Q: A methionine sticks out from a helix of the target, a DUF6894 domain-containing protein from Microvirga, and a nanobody is modelled against it. How do these two chains meet?

Target: MRRFYFDVLDGDSFTRDDEGLELEDLNAAEAMAVGAAAEIGQYNLPKRLSPEICVRVRDEQGEPVLSVAVAMTVRRKTCADA

Starting nanobody: EVQLLESGGGEVQPGGSLRLSCAASGFTSPIGMDSWYRQAPGKQREWVSIIFKSGDTDYAESVKGRFTISRDNAKNTLYLQMSSLRAEDTAVYYCARTEFILLPDGSWSISYYWGQGTLVTVKP

Computed backbone of the complex, before any changes:
Amino acid sequence: MRRFYFDVLDGDSFTRDDEGLELEDLNAAEAMAVGAAAEIGQYNLPKRLSPEICVRVRDEQGEPVLSVAVAMTVRRKTCADA
Amino acid sequence: EVQLLESGGGEVQPGGSLRLSCAASGFTSPIGMDSWYRQAPGKQREWVSIIFKSGDTDYAESVKGRFTISRDNAKNTLYLQMSSLRAEDTAVYYCARTEFILLPDGSWSISYYWGQGTLVTVKP
Repeated sequence: MRRFYFDVLDGDSFTRDDEGLELEDLNAAEAMAVGAAAEIGQYNLPKRLSPEICVRVRDEQGEPVLSVAVAMTVRRKTCADA
Repeated sequence: EVQLLESGGGEVQPGGSLRLSCAASGFTSPIGMDSWYRQAPGKQREWVSIIFKSGDTDYAESVKGRFTISRDNAKNTLYLQMSSLRAEDTAVYYCARTEFILLPDGSWSISYYWGQGTLVTVKP
């Protein structure tokens, strides 16, 4: 059992996870990070306050072990562009 | 603040079924996820299942196809329907909630909530 910390980077805003969550292994931490990034991104990316949400996972030693990023890009096209 | 209370644990025969409930009370965020974890005697706690506010679900491989997580938003209650139970499913089952709150300064607050657990025993 390992403790993982899920920091959130939302544009220039950084949120440090000081509590963390005990999980079985890195696969479990990845599943949690993917879900968190998707949930936060679904809520906040449409507001267009930042182009990207990143969840950075740290282990108990403070070492980064993975990150998950979700971004939204809007591209406009017209028939004249063809 | 969220408080979580599990119920529905008990003894069951192999191949049997149980439905666990987790009642939540207190303030909630629109952003987050609900999960089930379990801890067998002498073992580490392991993740079992997750449901997101969007309704998407995921399961640990060991329970996929046998367990179903669901949520009744009107009752603010999380469920775990367990079927085809096996001896290795014997554990204390915990519900958990992770909430994210966007603060006025643009940062996020991250909160983790845990229930007290309910015992499931699958007898040979």

A: The structures and effects here all come from prediction, with no measurement of binding behind them. Numbering runs sequentially along each chain, not by an antibody scheme.

That methionine, target M32, meets binder M33 and I50. Binder P30, I31, F52 and F100 lie farther along the helix. In the binder's CDR3 loop, W108 reaches between the helix and the target's strands, while I110 and Y112 rest on target D17.

Q: What does E99Q do in the binder's CDR3?

A: It ranks about the same, so the starting design remains the baseline, the best so far, on which each variant is built. Neither side chain holds a steady target contact. A few contacts disappear elsewhere, including binder I31 against target I40, at no evident cost.

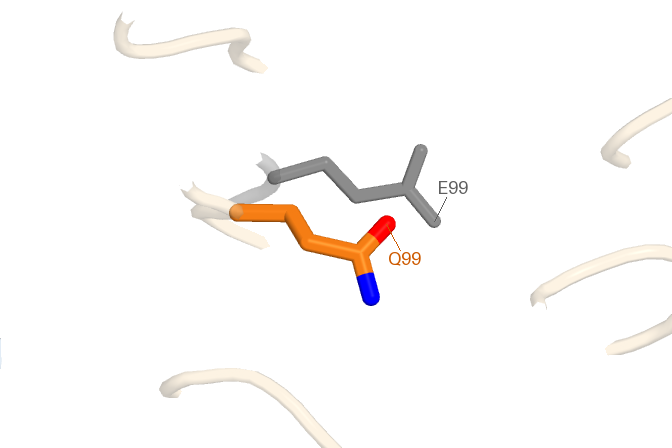
E99Q, with the old side chain gray and the new one orange; target residues, blue in close-ups, are too distant to appear here. Throughout, dashed lines are the polar contacts of just the one model drawn; the text counts only contacts that most of the models share.

Q: And S107N, in the same loop?

A: Predicted affinity is essentially unchanged, and the baseline stays. Serine only grazes target S13 and T15. Asparagine makes a hydrogen bond to S13, which may just replace one with water.

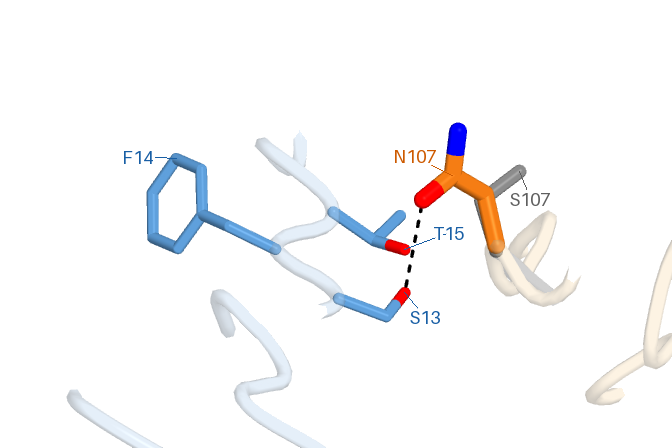
S107N beside target S13, F14 and T15.

Q: What about T98I, at the base of CDR3?

A: This variant is predicted to bind more tightly and becomes the baseline. Threonine has no lasting contact, whereas isoleucine reaches target L21 and M32, probably filling a hydrophobic gap between strand and helix. Binder Y37 also trades its contact with target L23 for a hydrogen bond to the backbone of target E22.

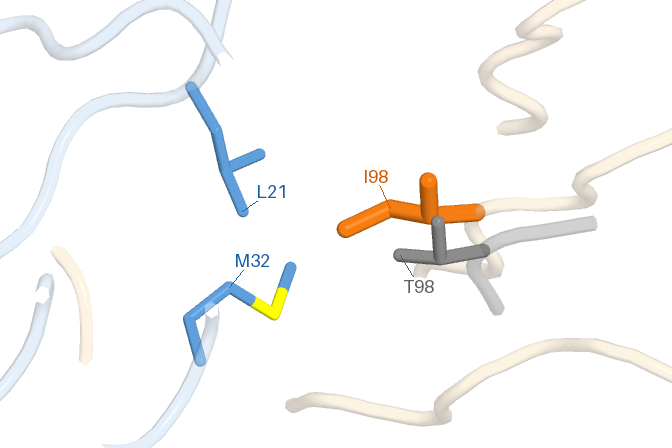
T98I with target L21 and M32.

Q: How do P30V, I98L and I110F fare together?

A: They rank far worse and are dropped. In the baseline, P30 rests on target Y43, I98 on target L21 and M32, and I110 on target T15 and D17. The variant cannot be placed reliably, so no single swap can be blamed.

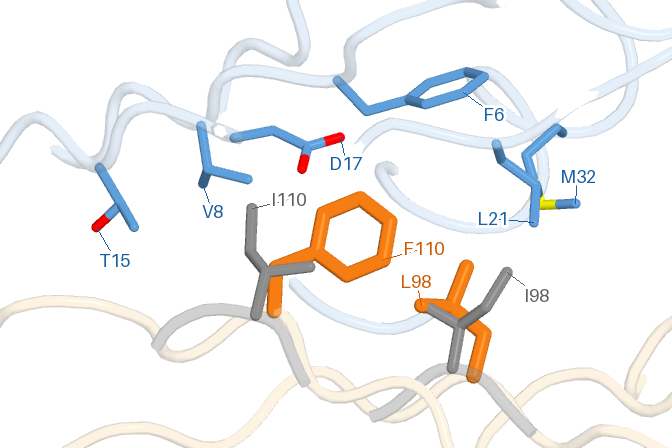
I110F and I98L with target F6, V8, T15, D17, L21 and M32.

Q: What happens with M33P in CDR1?

A: It is expected to hurt, so methionine stays in this baseline. That side chain lies against target M32 and A36. With proline, the binding arrangement is too uncertain for contacts to explain the loss.

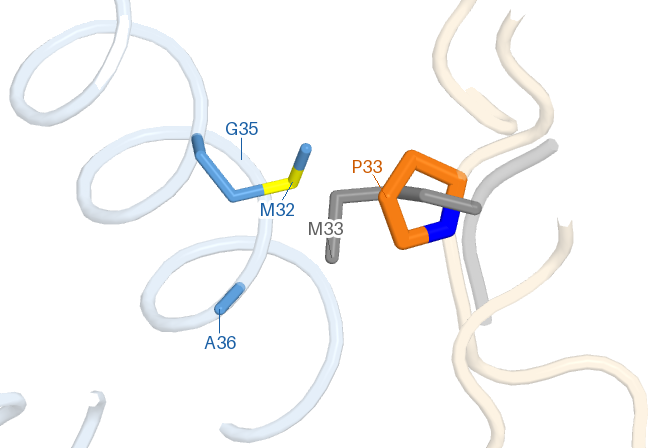
M33P near target M32, G35 and A36.

Q: And I110M in CDR3?

A: Predicted affinity is lower, and isoleucine is kept. Both residues touch target T15 and D17, so the contacts don't account for it. The stiffer, branched isoleucine may suit this surface better than a flexible chain.

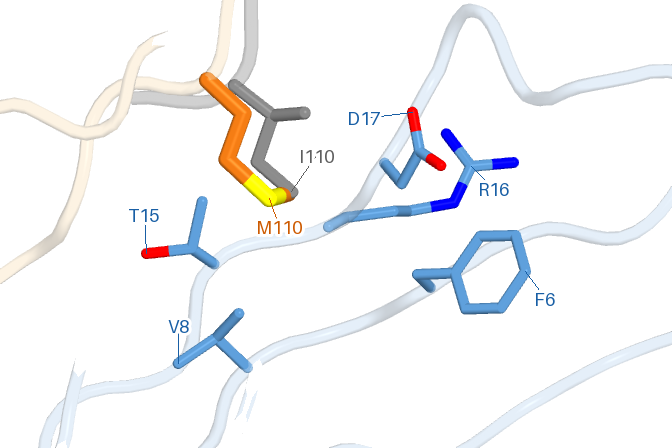
I110M with target F6, V8, T15, R16 and D17.

Q: What comes of pairing I31Y in CDR1 with L102T in CDR3?

A: The pair ranks worse and is set aside. I31 nestles among target E39, I40 and Y43, but tyrosine finds no stable contact. Binder position 102 only skims the target with either residue. That points toward I31Y, though this variant doesn't separate the swaps.

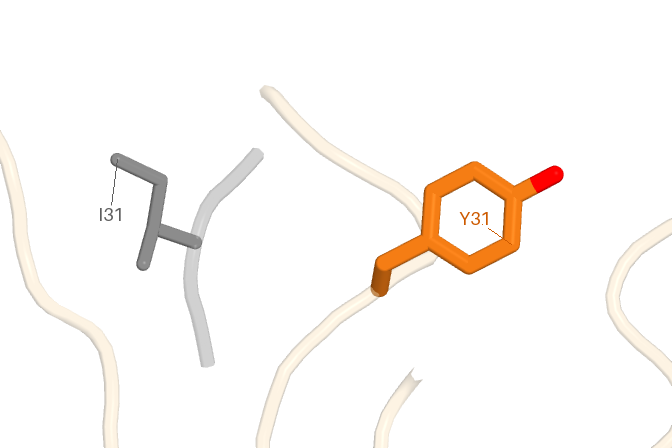
I31Y, with the old binder overlaid on the new pose and no target residue near enough to draw.

Q: What about I31F alone?

A: It is predicted to bind more weakly, leaving the baseline as it is. Phenylalanine keeps target E39 and Y43 but loses I40. The E99Q variant loses that contact harmlessly, so the trouble may lie more in fitting a bulky ring against the helix.

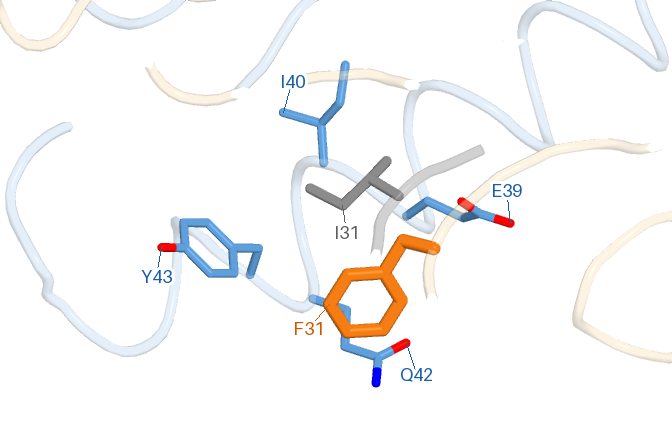
I31F with target E39, I40, Q42 and Y43.

Q: Suppose I31Q comes with F52M and K53Y in CDR2?

A: Predicted affinity is far lower, and none is kept. All three original residues sit on the target helix: I31 on E39, I40 and Y43, F52 on A31, M32 and G35, and K53 on E39. Changing them together may undo that fit, but there is no trustworthy pose to show how.

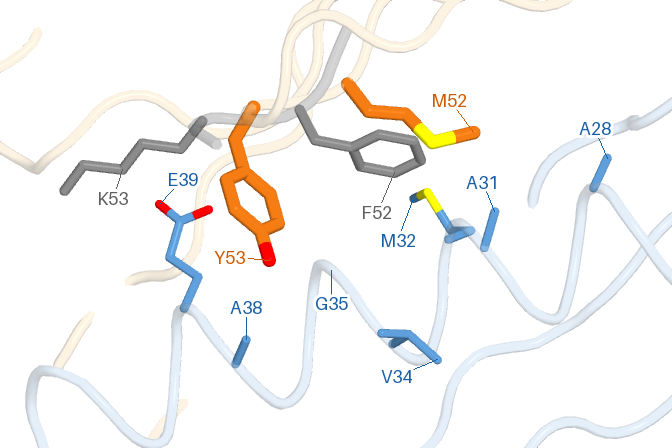
F52M and K53Y with target A28, A31, M32, V34, G35, A38 and E39.

Q: How about D58T in CDR2, with G106H and Y112W in CDR3?

A: The variant ranks worse, so the baseline holds. Y112 hydrogen-bonds to target D17 and lies across D17, E19, G20 and L21, of which tryptophan keeps only E19 and L21. H106 gains a backbone hydrogen bond to target S13 and contact with L49, while binder position 58 stays marginal. Losing the tyrosine's hydroxyl is a plausible cause, though not an isolated one.

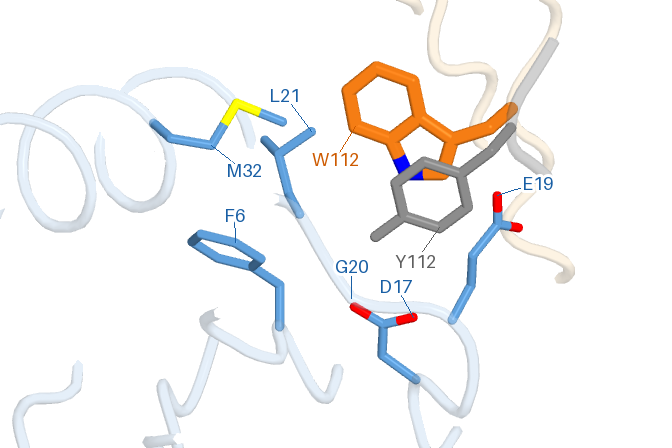
Y112W with target F6, D17, E19, G20, L21 and M32.

Q: What does F100L do in CDR3?

A: The ranking hardly moves, and phenylalanine stays. Leucine keeps target A36 and I40 and adds E39. Binder W108 and I110 gain contacts while binder I31 and F52 lose some, so the changes may cancel.

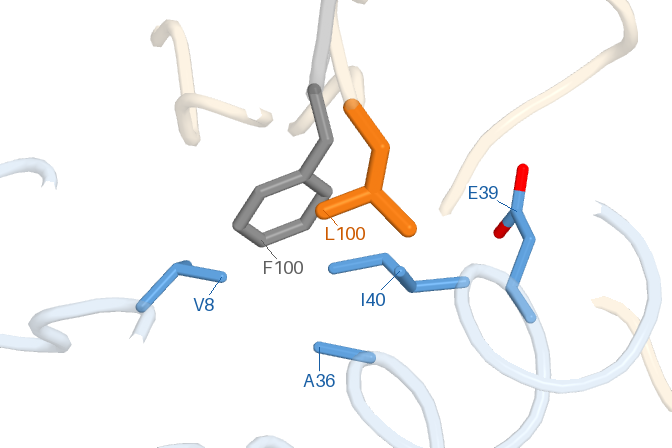
F100L with target V8, A36, E39 and I40.

Q: And T57A and D58H in CDR2, with G106N in CDR3?

A: Together they are expected to help, and all three enter the baseline. D58 merely brushes target A28, whereas histidine settles against target A31. Binder position 57 has no steady contact either way, and N106 only grazes target S13 and L49. Binder W114 also gains a hydrogen bond to target E19. A ring may suit the small nonpolar alanine better than a carboxylate does, but the credit belongs to the set.

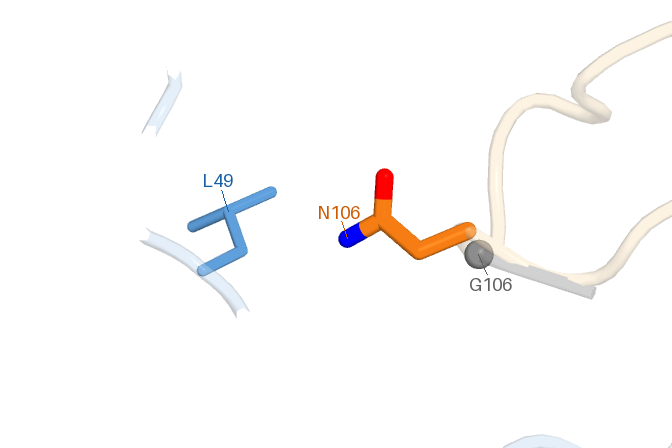
G106N near target L49.

Q: What follows from G32S, F52P and Y112A, one in each CDR?

A: Weaker binding is predicted, and the swaps are discarded. G32's backbone hydrogen bond to target E39 disappears. Proline gives up F52's packing against target M32 and G35. Alanine loses Y112's bond to target D17 and scarcely reaches L21. Removing two aromatic rings probably leaves too much surface uncovered, though any of the swaps could contribute.

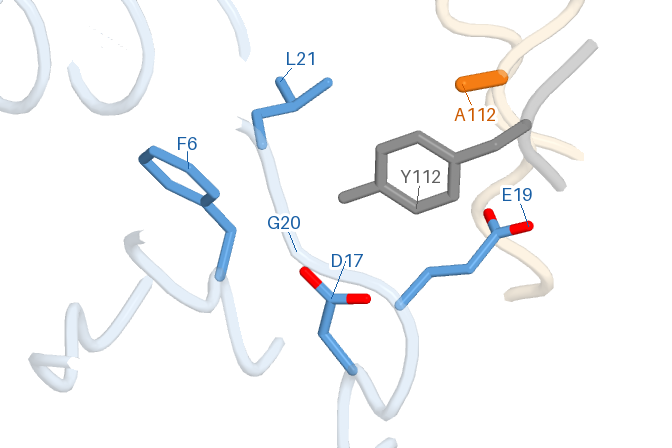
Y112A with target F6, D17, E19, G20 and L21.

Q: How does I31K fare?

A: It ranks worse, so isoleucine remains. Lysine might seem a partner for target E39, yet it holds no steady contact where isoleucine touches E39, I40 and Y43. Binder K53 also loses its backbone hydrogen bond to E39. This spot appears to prefer compact hydrophobic packing to an opposite charge.

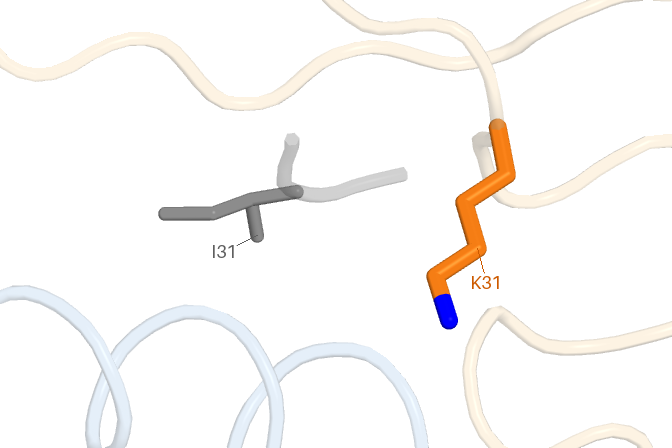
I31K, with the old binder overlaid on the new pose and no target residue within drawing range.

Q: What about D34M in CDR1 with P104D in CDR3?

A: Predicted affinity is higher, and both carry forward. Neither position steadily touches the target before or after. Elsewhere, binder F52 gains contact with target E39, and binder W114 loses its bond to target E19. The contacts offer no clear explanation, although loop shape could be involved.

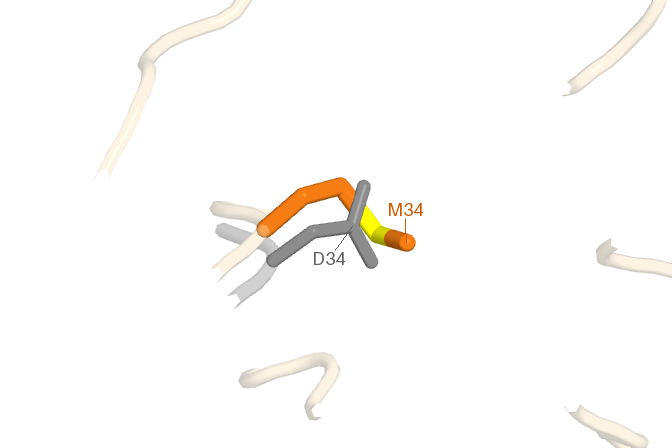
D34M, with no target residue close enough to show.

Q: And S107T?

A: It ranks better and joins the baseline. Like serine, threonine only skims target S13 and T15, but neighbouring binder N106 now lies against target D10 and hydrogen-bonds to its backbone. Threonine's branched side chain favors an extended backbone, which may steady this stretch of CDR3.

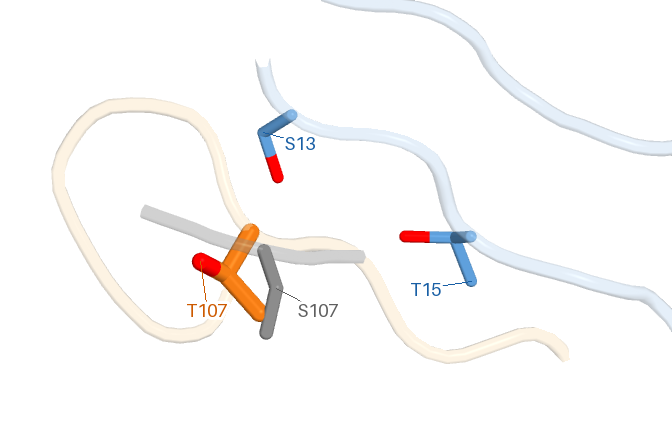
S107T beside target S13 and T15.

Q: What does M33P do on this baseline, together with I101T in CDR3?

A: The pair is predicted to bind more tightly and is adopted. Proline keeps methionine's contact with target M32 but not with A36, and binder position 101 has no stable contact in either form. M33P alone ranks worse on the earlier baseline, so I101T, the intervening swaps or both may make the difference.

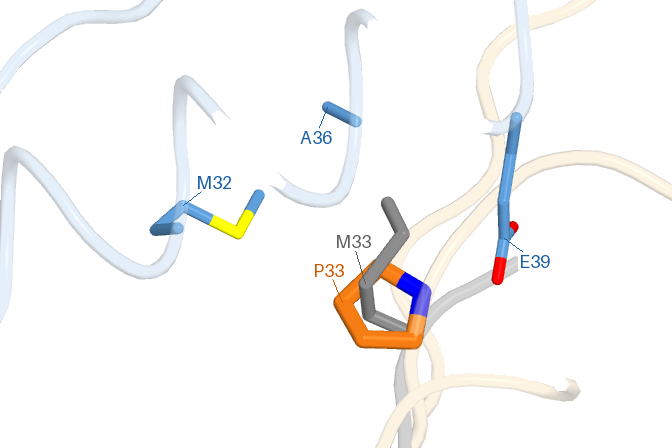
M33P with target M32, A36 and E39.

Q: How about G32N with N106G?

A: Predicted affinity stays about level, so neither is taken up. Binder position 32 loses its backbone hydrogen bond to target E39, and position 106 loses its bonds to target D10 and S13. The contacts don't explain why this costs so little, but those bonds seem dispensable here.

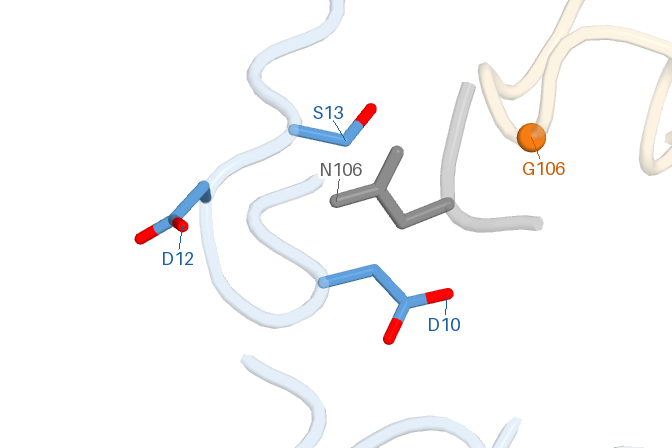
N106G with target D10, D12 and S13.

Q: Which design comes out best overall?

A: The one carrying M33P, D34M, T57A, D58H, T98I, I101T, P104D, G106N and S107T. It ranks far better than the start, and its interface is predicted with confidence.

Final nanobody: EVQLLESGGGEVQPGGSLRLSCAASGFTSPIGPMSWYRQAPGKQREWVSIIFKSGDAHYAESVKGRFTISRDNAKNTLYLQMSSLRAEDTAVYYCARIEFTLLDDNTWSISYYWGQGTLVTVKP

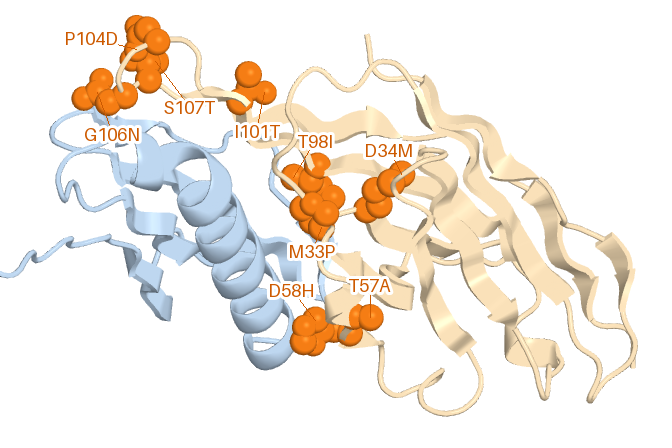
The whole final complex, with the target pale blue, the binder pale orange and side chains that differ from the start as orange spheres.

Q: So what does this target want from a binder?

A: The predictions favor hydrophobic cover over the helix and its neighbouring strands. The clearest single-swap evidence supports three binder isoleucines: I98 bridging target L21 and M32, I31 against target E39, I40 and Y43, and I110 on target V8, T15 and D17.

Aromatic residues carry much of the remaining interface. Binder F52 and F100 lie on the helix, with leucine tolerated at 100. Binder W108, never swapped, spans strands and helix and hydrogen-bonds to target D10, while binder Y112 bonds to target D17. At the edge, threonine is favored at binder position 107, apparently for an indirect effect.

The predictions argue against an aromatic ring or lysine at binder position 31, and against methionine at 110. Replacing F52 or Y112 also looks risky, although that evidence comes only from combined swaps. An extra hydrogen bond need not raise predicted affinity, and proline at binder position 33 is favored only in company with other changes.